The target is a BLUF domain-containing protein from Magnetospirillum.

Target sequence: MIGTLYISHATMDLSPEDLAKILRVSVANNPKRGITGVLMYHEGMFLQYLEGPEAQVAETLAAIKDDPRHRNMFVLINDQIAERHFPDWAMALADPTLMPPKDQDLCRRLHDAVSDHVTGVLKRQLQSLVANFHRIADNRPR

Starting minibinder sequence: QLYFKFRFFLLNFFYKFLRQEIIEEQGDTEEGEKRFYEVFKRVKEKFDKGEITTLDDLLEEIRQ

Folding the sequences together gives this model.
């Protein structure tokens, strides 16, 4: 079983309706392929974690890479996992800036997933990237 | 533009990651700093050309 994490940028700002369309497609298709995961979107950037059978994850990731709604996919993690971190989610959608209890739990699960993939310096840097994803948009001086 | 914001974010991540990785390996020395800047310059150039698209690609540049 494989878990993969990528970051990319949208080709244009997405509305909540645009995100809902993306989510509906994932929820319809992912169960057939044994795919679970979480999608985060914040101010023009995507951060997504996918988990499932290696062939199905690879095929799904290839389709995502060709999706014209985003560009410049950068793969942060692509490695074996012992167990799913999002077993109940064909694809969760989280907005880390809203921080309702559900989205906080999804962010925590993603942090734990990163912790299971990597150790040392890489772990700290990737955990920091995930934790600060919502602060990308908060580039304004304080 | 969304790309420039994304590029800035990733280059900052690359900078911090490469600095920590190279200094942890070679120590905080003049040679370590020189190697860090050489690797980061190469990474930035390759990233802008689309030649670095995974973290494994980034790690390969440290081994150069």
């Amino acid at each position: 079983m494989i878990g993969t994490l990528y970051i990319s940028h949208a080709t244009m700002d997405l509305s909540p309706e645009d995100l809902a369309k993306i989510l509906r497609v994932s929820v319809a298709n992912n169960p057939k392929r044994g795919i679970t995961g979480v999608l985060m979107y914040h101010e023009g950037m995507f951060l997504q974690y996918l988990e499932g059978p290696e062939a199905q994850v690879a095929e799904t990731l290839a389709a995502i890479k060709d999706d014209p709604r985003h560009r410049n996919m950068f793969v942060l993690i692509n490695d074996q996992i012992a167990e799913r971190h999002f077993p109940d989610w064909a694809m969760a959608l989280a907005d880390p800036t809203l921080m309702p209890p559900k989205d906080q739990d999804l962010c925590r699960r993603l942090h734990d997933a990163v912790s299971d993939h990597v150790t040392g310096v890489l772990k700290r840097q990737l955990q920091s990237l995930v934790a600060n994803f919502h602060r990308i948009a908060d580039n304004r001086p304080r | 533009q969304l790309y420039f914001k994304f590029r800035f974010f990733l280059l900052n991540f690359f900078y911090k990651f490469l600095r920590q990785e190279i200094i942890e390996e070679q120590g905080d020395t003049e040679e370590g700093e020189k190697r860090f800047y050489e690797v980061f310059k190469r990474v930035k150039e390759k990233f802008d050309k689309g030649e670095i698209t995974t973290l494994d690609d980034l790690l390969e540049e440290i081994r150069q």

All structures and affinity changes here are computed predictions, not measurements.

## Step 1: Positions 13 and 16

Problem: The starting design is the first template, the running best against which a variant is compared. What do substitutions F13K and K16I do in its first helix?

Solution: Predicted affinity falls sharply, and no reliable complex emerges. The template's Phe13 rests against target Gln125, Leu126 and Leu129, while its Lys16 only grazes Gln125. Putting a charge on that largely nonpolar patch is probably the greater cost.

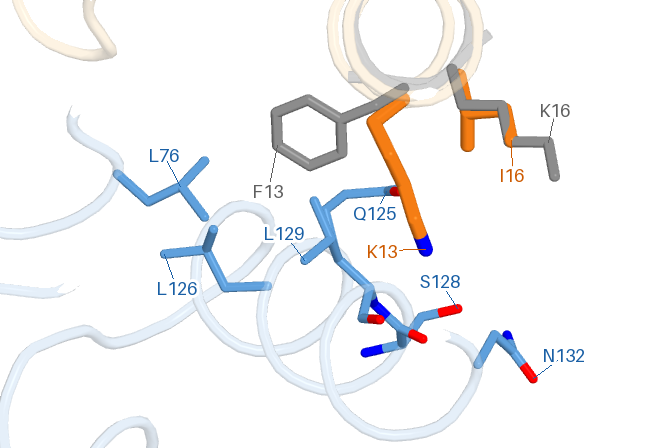
F13K and K16I near target Gln125, Leu126 and Leu129, with the variant laid onto the earlier pose (old side chains gray, new ones orange, target residues blue). Dashes in these pictures mark polar contacts in a single prediction; only those that persist from model to model count as bonds in the text.

## Step 2: Positions 2 and 24

Problem: How does the template respond to L2I and E24Q, both in helix 1?

Solution: Predicted affinity holds steady, so the template stays. Binder Ile2 keeps target Met12 and Gly44 as neighbors and trades Ala10 for His9 and Asp13. Binder Gln24 skims target Val121, as the glutamate did. These conservative substitutions seem to offer equivalent packing.

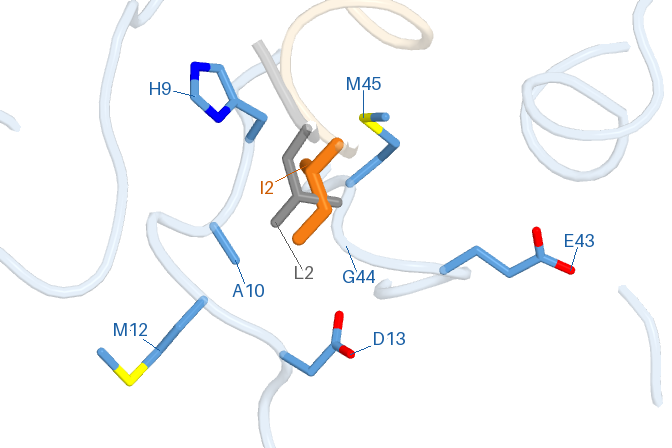
L2I beside target His9, Ala10, Met12, Asp13 and Gly44.

## Step 3: Positions 3 and 9

Problem: What follows when Y3R and F9E place charges in helix 1?

Solution: Predicted affinity decreases, and neither is kept. Binder Arg3 retains the tyrosine's contact with target His9 but loses Asn72. Binder Phe9 lay against target Ile7, Met45, Leu129 and Ile136, whereas Glu9 reaches only Ile136. A short, acidic side chain probably covers this hydrophobic surface poorly.

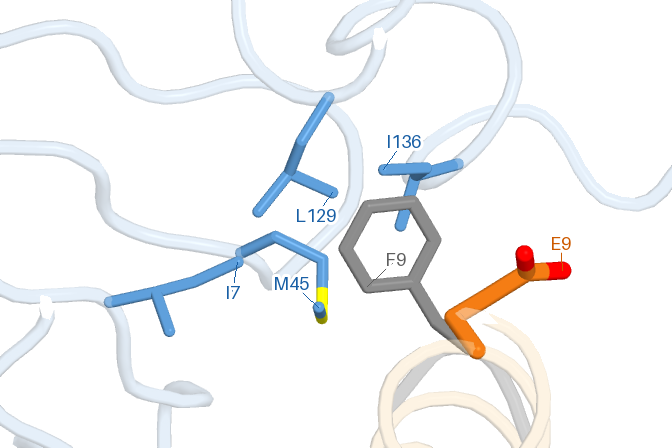
F9E with target Ile7, Met45, Leu129 and Ile136.

## Step 4: Positions 3 and 13

Problem: How does a variant with Y3H and F13I fare?

Solution: There is a large fall in predicted affinity, so the template stands. Binder His3 loses target Asn72 and only brushes His9. Binder Ile13 loses target Leu126 and Leu129 and scarcely meets Gln125. Isoleucine is hydrophobic, but it appears to lack the reach of the phenylalanine ring.

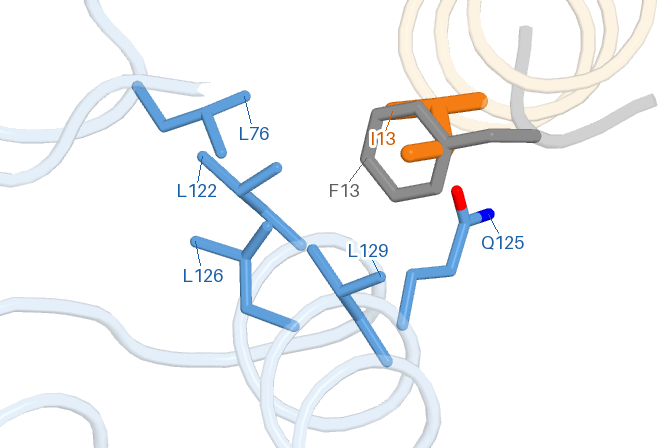
F13I facing target Gln125, Leu126 and Leu129.

## Step 5: Positions 3 and 24

Problem: What is the effect of Y3F with E24M?

Solution: Predicted affinity is essentially unchanged, as is the template. Binder Phe3 meets target His9 and Asn72 just as tyrosine does, suggesting that the hydroxyl is dispensable. Binder Met24 turns a glancing contact with target Val121 into real packing, with no evident benefit.

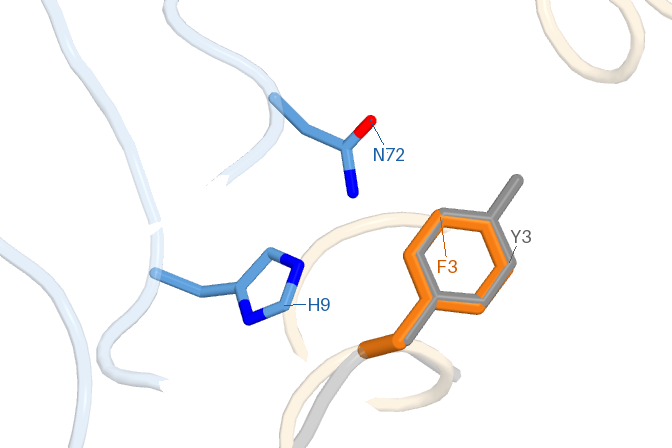
Y3F beside target His9 and Asn72.

## Step 6: Positions 17 and 52

Problem: What happens with F17T in helix 1 and I52R in a binder loop?

Solution: Predicted affinity falls, and the pair is dropped. Binder Thr17 keeps target Gln125 but loses Leu122, probably because it is too short. Binder Arg52, like the isoleucine, hardly reaches target Phe74. A new salt bridge from binder Glu24 to target Arg124 does not make up the difference.

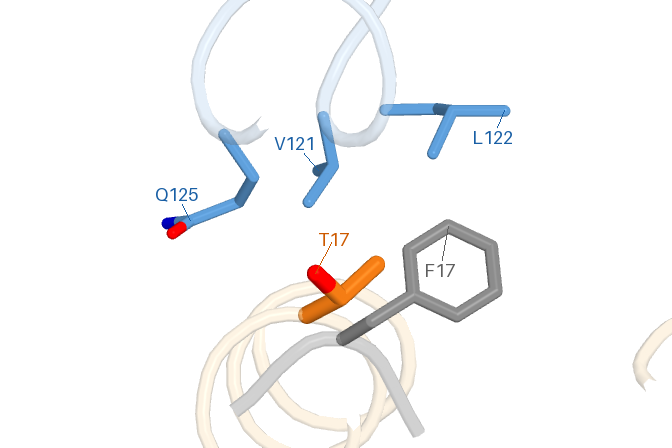
F17T near target Val121, Leu122 and Gln125.

## Step 7: Positions 5 and 10

Problem: K5R and L10W both enlarge side chains in helix 1. With what result?

Solution: Predicted affinity decreases, leaving the template in place. Binder Arg5 preserves the salt bridge to target Glu43 and adds a hydrogen bond to its backbone, but loses Ile136. Binder Trp10 adds target Leu76 and Leu129 to the leucine's partners, Ile7 and Phe74. These contacts do not explain the decline, though the bulky indole may strain the fit.

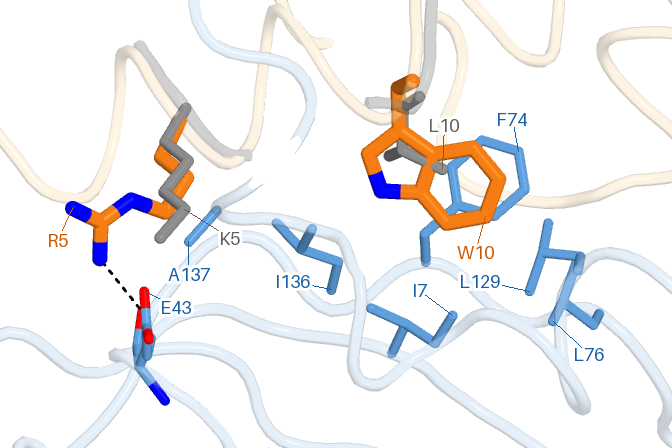
K5R and L10W with target Ile7, Glu43, Phe74, Leu76, Leu129 and Ile136.

## Step 8: Positions 14 and 17

Problem: F14M and F17M replace rings with flexible chains. Does predicted affinity respond?

Solution: It barely moves, and the template remains. Binder Met14 still lies against target Phe74, and binder Met17 against target Leu122 and Gln125. Neither site seems to need a ring if a suitably sized nonpolar side chain fills it.

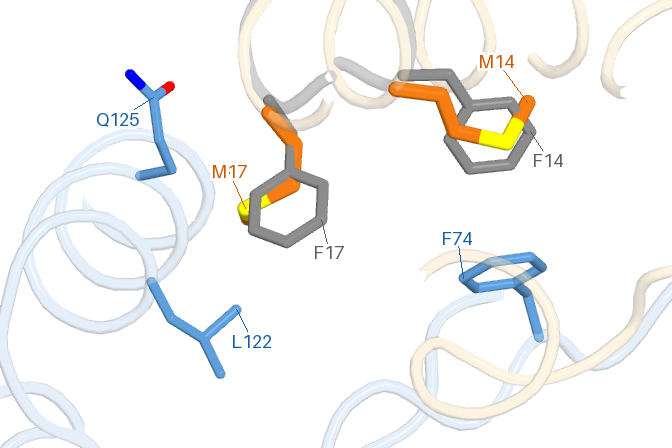
F14M and F17M with target Phe74, Leu122 and Gln125.

## Step 9: Positions 6 and 54

Problem: What comes of F6L in helix 1 and T54L in the loop before helix 3?

Solution: The pair lowers predicted affinity and is set aside. Binder Leu6 keeps target Ile7, Ser8, His9 and Met45 but misses Asn72, perhaps for want of a broad ring. Binder Leu54 only grazes target Phe74 and Val75, where threonine sat against Val75. Binder Lys5 also loses its salt bridge to target Glu43.

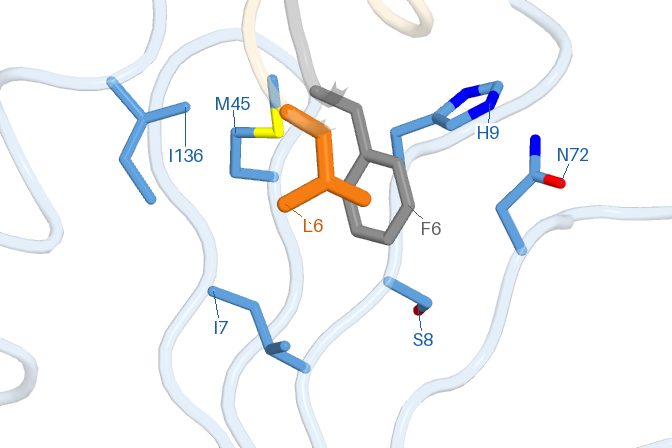
F6L among target Ile7, Ser8, His9, Met45 and Asn72.

## Step 10: Positions 6 and 53

Problem: What do F6N and the loop substitution T53S do?

Solution: Predicted affinity falls steeply, with no dependable placement of the binder, and both are discarded. Binder Thr53 hydrogen-bonds to target Val75 backbone to backbone, which serine could also do. Suspicion therefore falls on binder Asn6, which is small and polar where a ring covered target Ile7 and Met45.

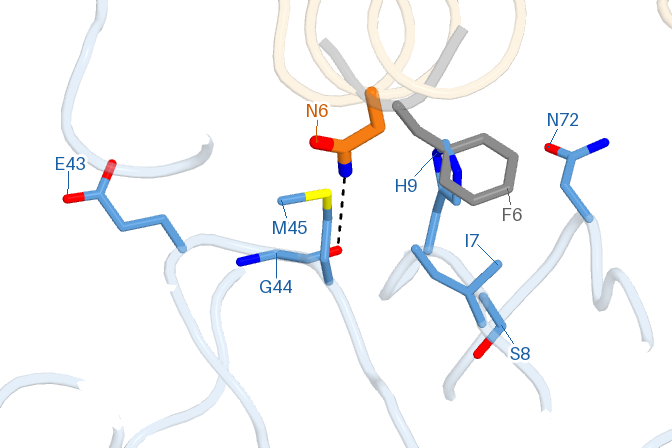
F6N near target Ile7, Ser8, His9, Met45 and Asn72.

## Step 11: Positions 2 and 20

Problem: How do L2N and Q20D, both in helix 1, affect the design?

Solution: Predicted affinity rises, and this variant becomes the template. Binder Asn2 gives up the leucine's packing on target Met12 but hydrogen-bonds to Asp13 and the Ala10 backbone. Binder Asp20 stays against target Val121 and adds a hydrogen bond to Gln125. Polar partners plausibly suit these edges of the interface, though either substitution could be responsible.

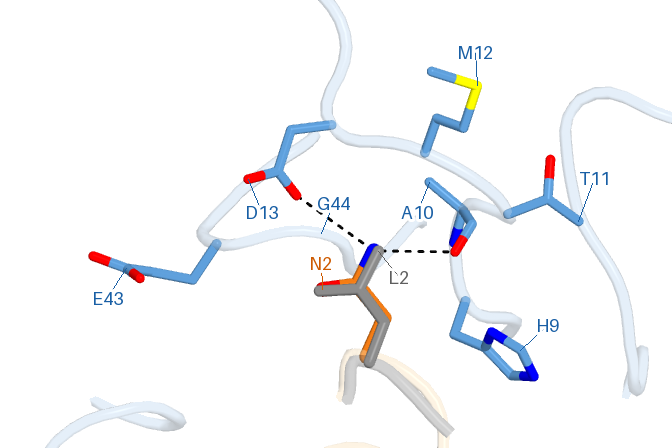
L2N beside target His9, Ala10, Met12, Asp13 and Gly44.

## Step 12: Positions 10 and 13

Problem: What happens when the new template receives L10F and F13Y?

Solution: Predicted affinity decreases greatly, so neither carries forward. The binder docks differently: its Phe10 leaves target Ile7 and Phe74 for Leu129, and its Tyr13 meets target Leu126 and Val130, losing Gln125 and Leu129. The original arrangement may have no room for the added bulk.

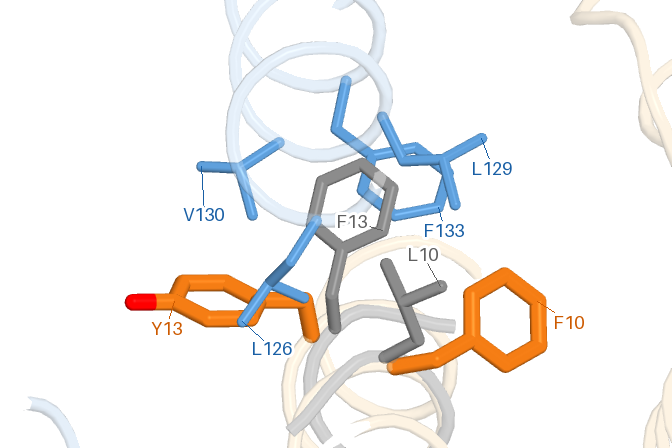
L10F and F13Y near target Leu126, Leu129 and Val130, with the old binder laid onto the new pose.

## Step 13: Positions 9 and 55

Problem: What is the outcome of F9R in helix 1 with L55A in helix 3?

Solution: Predicted affinity stays level, and the template is retained. Binder Arg9 loses target Ile7, Leu129 and Ile136, but lies along Met45 and Phe133 and hydrogen-bonds to the Asn132 backbone. Unlike glutamate, arginine may be long enough to pack while its charged tip finds a partner. Binder Ala55 loses target Leu122 but keeps Leu76 and the backbone hydrogen bond to Val75.

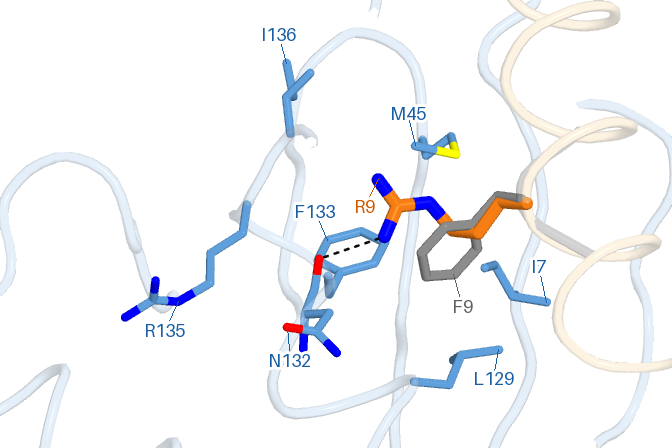
F9R with target Met45, Leu129, Asn132, Phe133 and Ile136.

## Step 14: Positions 10 and 14

Problem: How does the template take L10V and F14K?

Solution: A steep fall in predicted affinity rules the pair out, and the bound position becomes uncertain. The template's Leu10 and Phe14 both rest on target Phe74, with Leu10 also on Ile7. Shortening one and charging the other probably leaves this hydrophobic patch poorly covered.

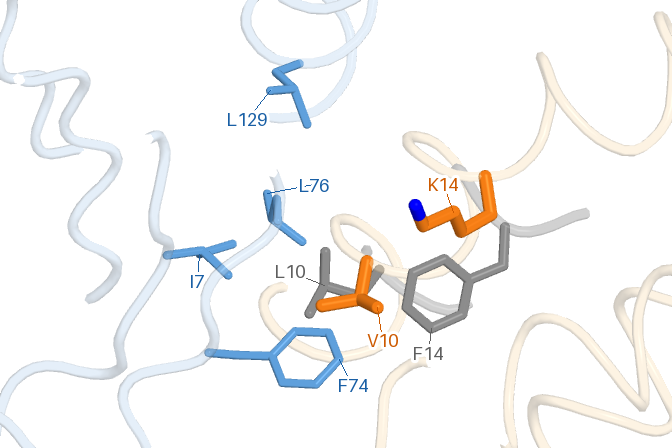
L10V and F14K near target Ile7 and Phe74.

## Step 15: Positions 6 and 17

Problem: What do F6Y and F17L do together?

Solution: Predicted affinity increases, making this the template. Binder Tyr6 keeps all of the phenylalanine's contacts and adds a hydrogen bond to the backbone of target Asn72. Binder Leu17 covers target Val121, Leu122 and Gln125 as the ring did, and binder Leu55 regains contact with target Leu126. The new bond is a plausible cause, although its effect is not isolated.

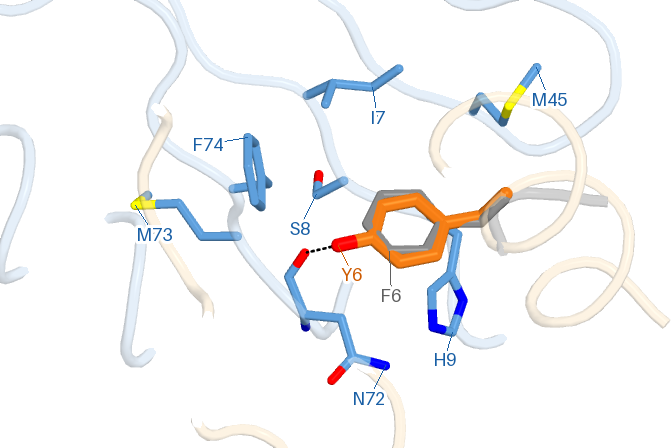
F6Y among target Ile7, Ser8, His9, Met45 and Asn72.

## Step 16: Positions 1 and 21

Problem: What results from Q1S at the binder's N-terminus and E21M in helix 1?

Solution: Predicted affinity rises, and both join the template. Binder residue 1 has no consistent target contact before or after, and binder residue 21 lies against target Val121 in both designs. The contacts thus leave the gain unexplained, though methionine may suit a nonpolar valine better than glutamate does.

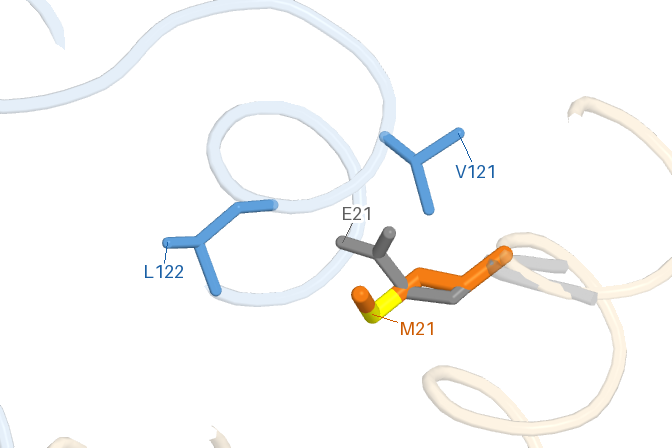
E21M beside target Val121 and Leu122.

## Step 17: Positions 17 and 54

Problem: What is the effect of introducing rings through L17Y and T54F?

Solution: Predicted affinity falls heavily, no trustworthy complex forms, and the template is kept. Its Leu17 fits against target Val121, Leu122 and Gln125, and its Thr54 against target Val75. Phenylalanine was accommodated at position 17, so any trouble there probably involves the hydroxyl. A ring at position 54 might also disturb the neighboring backbone hydrogen bonds.

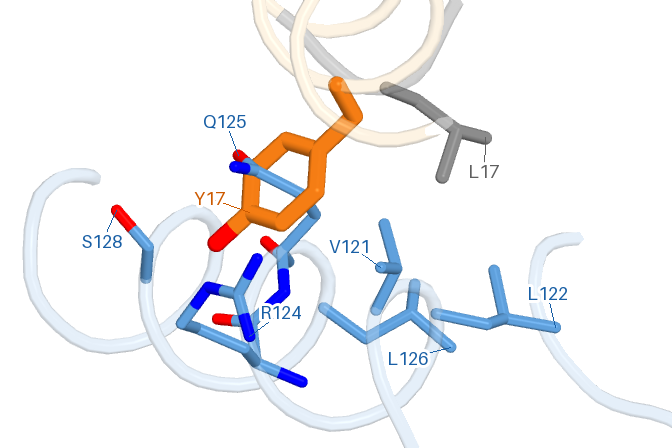
L17Y near target Val121, Leu122 and Gln125, with the variant laid onto the earlier pose.

## Step 18: Positions 10 and 55

Problem: How does L10W fare when paired with L55M?

Solution: Predicted affinity decreases sharply, without a credible docking position, so the template stays. Its Leu10 sits on target Ile7 and Phe74, and its Leu55 on target Leu76, Leu122 and Leu126. Tryptophan reached target Leu76 in step 7, so it may crowd binder Met55 here.

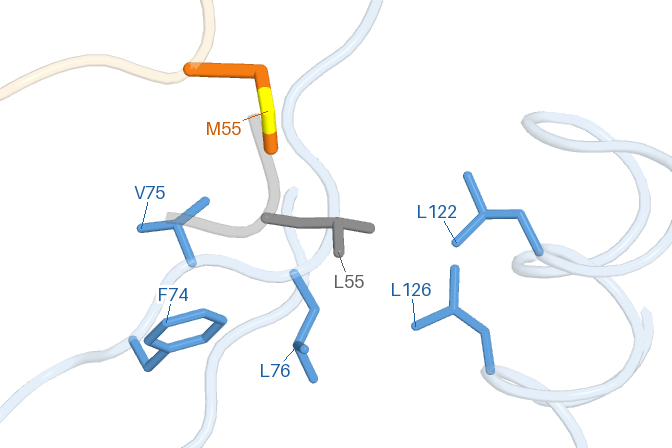
L55M near target Val75, Leu76, Leu122 and Leu126, with the variant laid onto the earlier pose.

## What the target wants

The best design is the template from step 16, carrying Q1S, L2N, F6Y, F17L, Q20D and E21M. Its interface is modeled with confidence, and its predicted affinity is far above that of the start.

Final sequence: SNYFKYRFFLLNFFYKLLRDMIIEEQGDTEEGEKRFYEVFKRVKEKFDKGEITTLDDLLEEIRQ

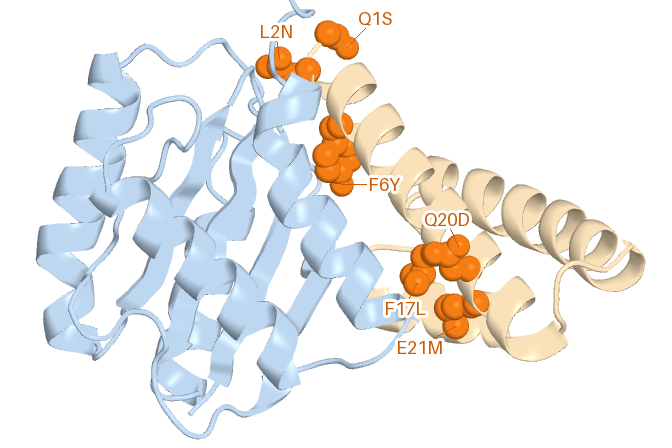
The final complex, with the target pale blue, the binder pale orange and side chains that differ from the start as orange spheres.

Because substitutions come in pairs, single-position preferences are inferences. The predictions favor a largely hydrophobic face on binder helix 1, carried by positions 6, 9, 10, 13, 14 and 17. Position 6 suits an aromatic ring over target Ile7 and Met45, ideally tyrosine, which also bonds to the Asn72 backbone. Binder Leu10 and Phe13 look the least flexible, since every variant replacing either loses predicted affinity. Position 9 accepts phenylalanine or arginine, position 14 phenylalanine or methionine, and position 17 leucine, methionine or phenylalanine.

At the edges, the predictions favor polar partners: binder Asn2 for the target Ala10 backbone, binder Lys5 for target Glu43, and binder Asp20 for target Gln125 and, in the final model, a salt bridge with Arg124. Tyrosine or phenylalanine at binder position 3 covers target His9, and methionine at 21 suits target Val121. Binder Thr53 and Leu55 hold the backbone of target Val75 through their own backbones.

The predictions disfavor lysine at binder positions 13 and 14, glutamate at 9, smaller side chains at 6, threonine or tyrosine at 17, resizing 10 or 13, and bulk at 54.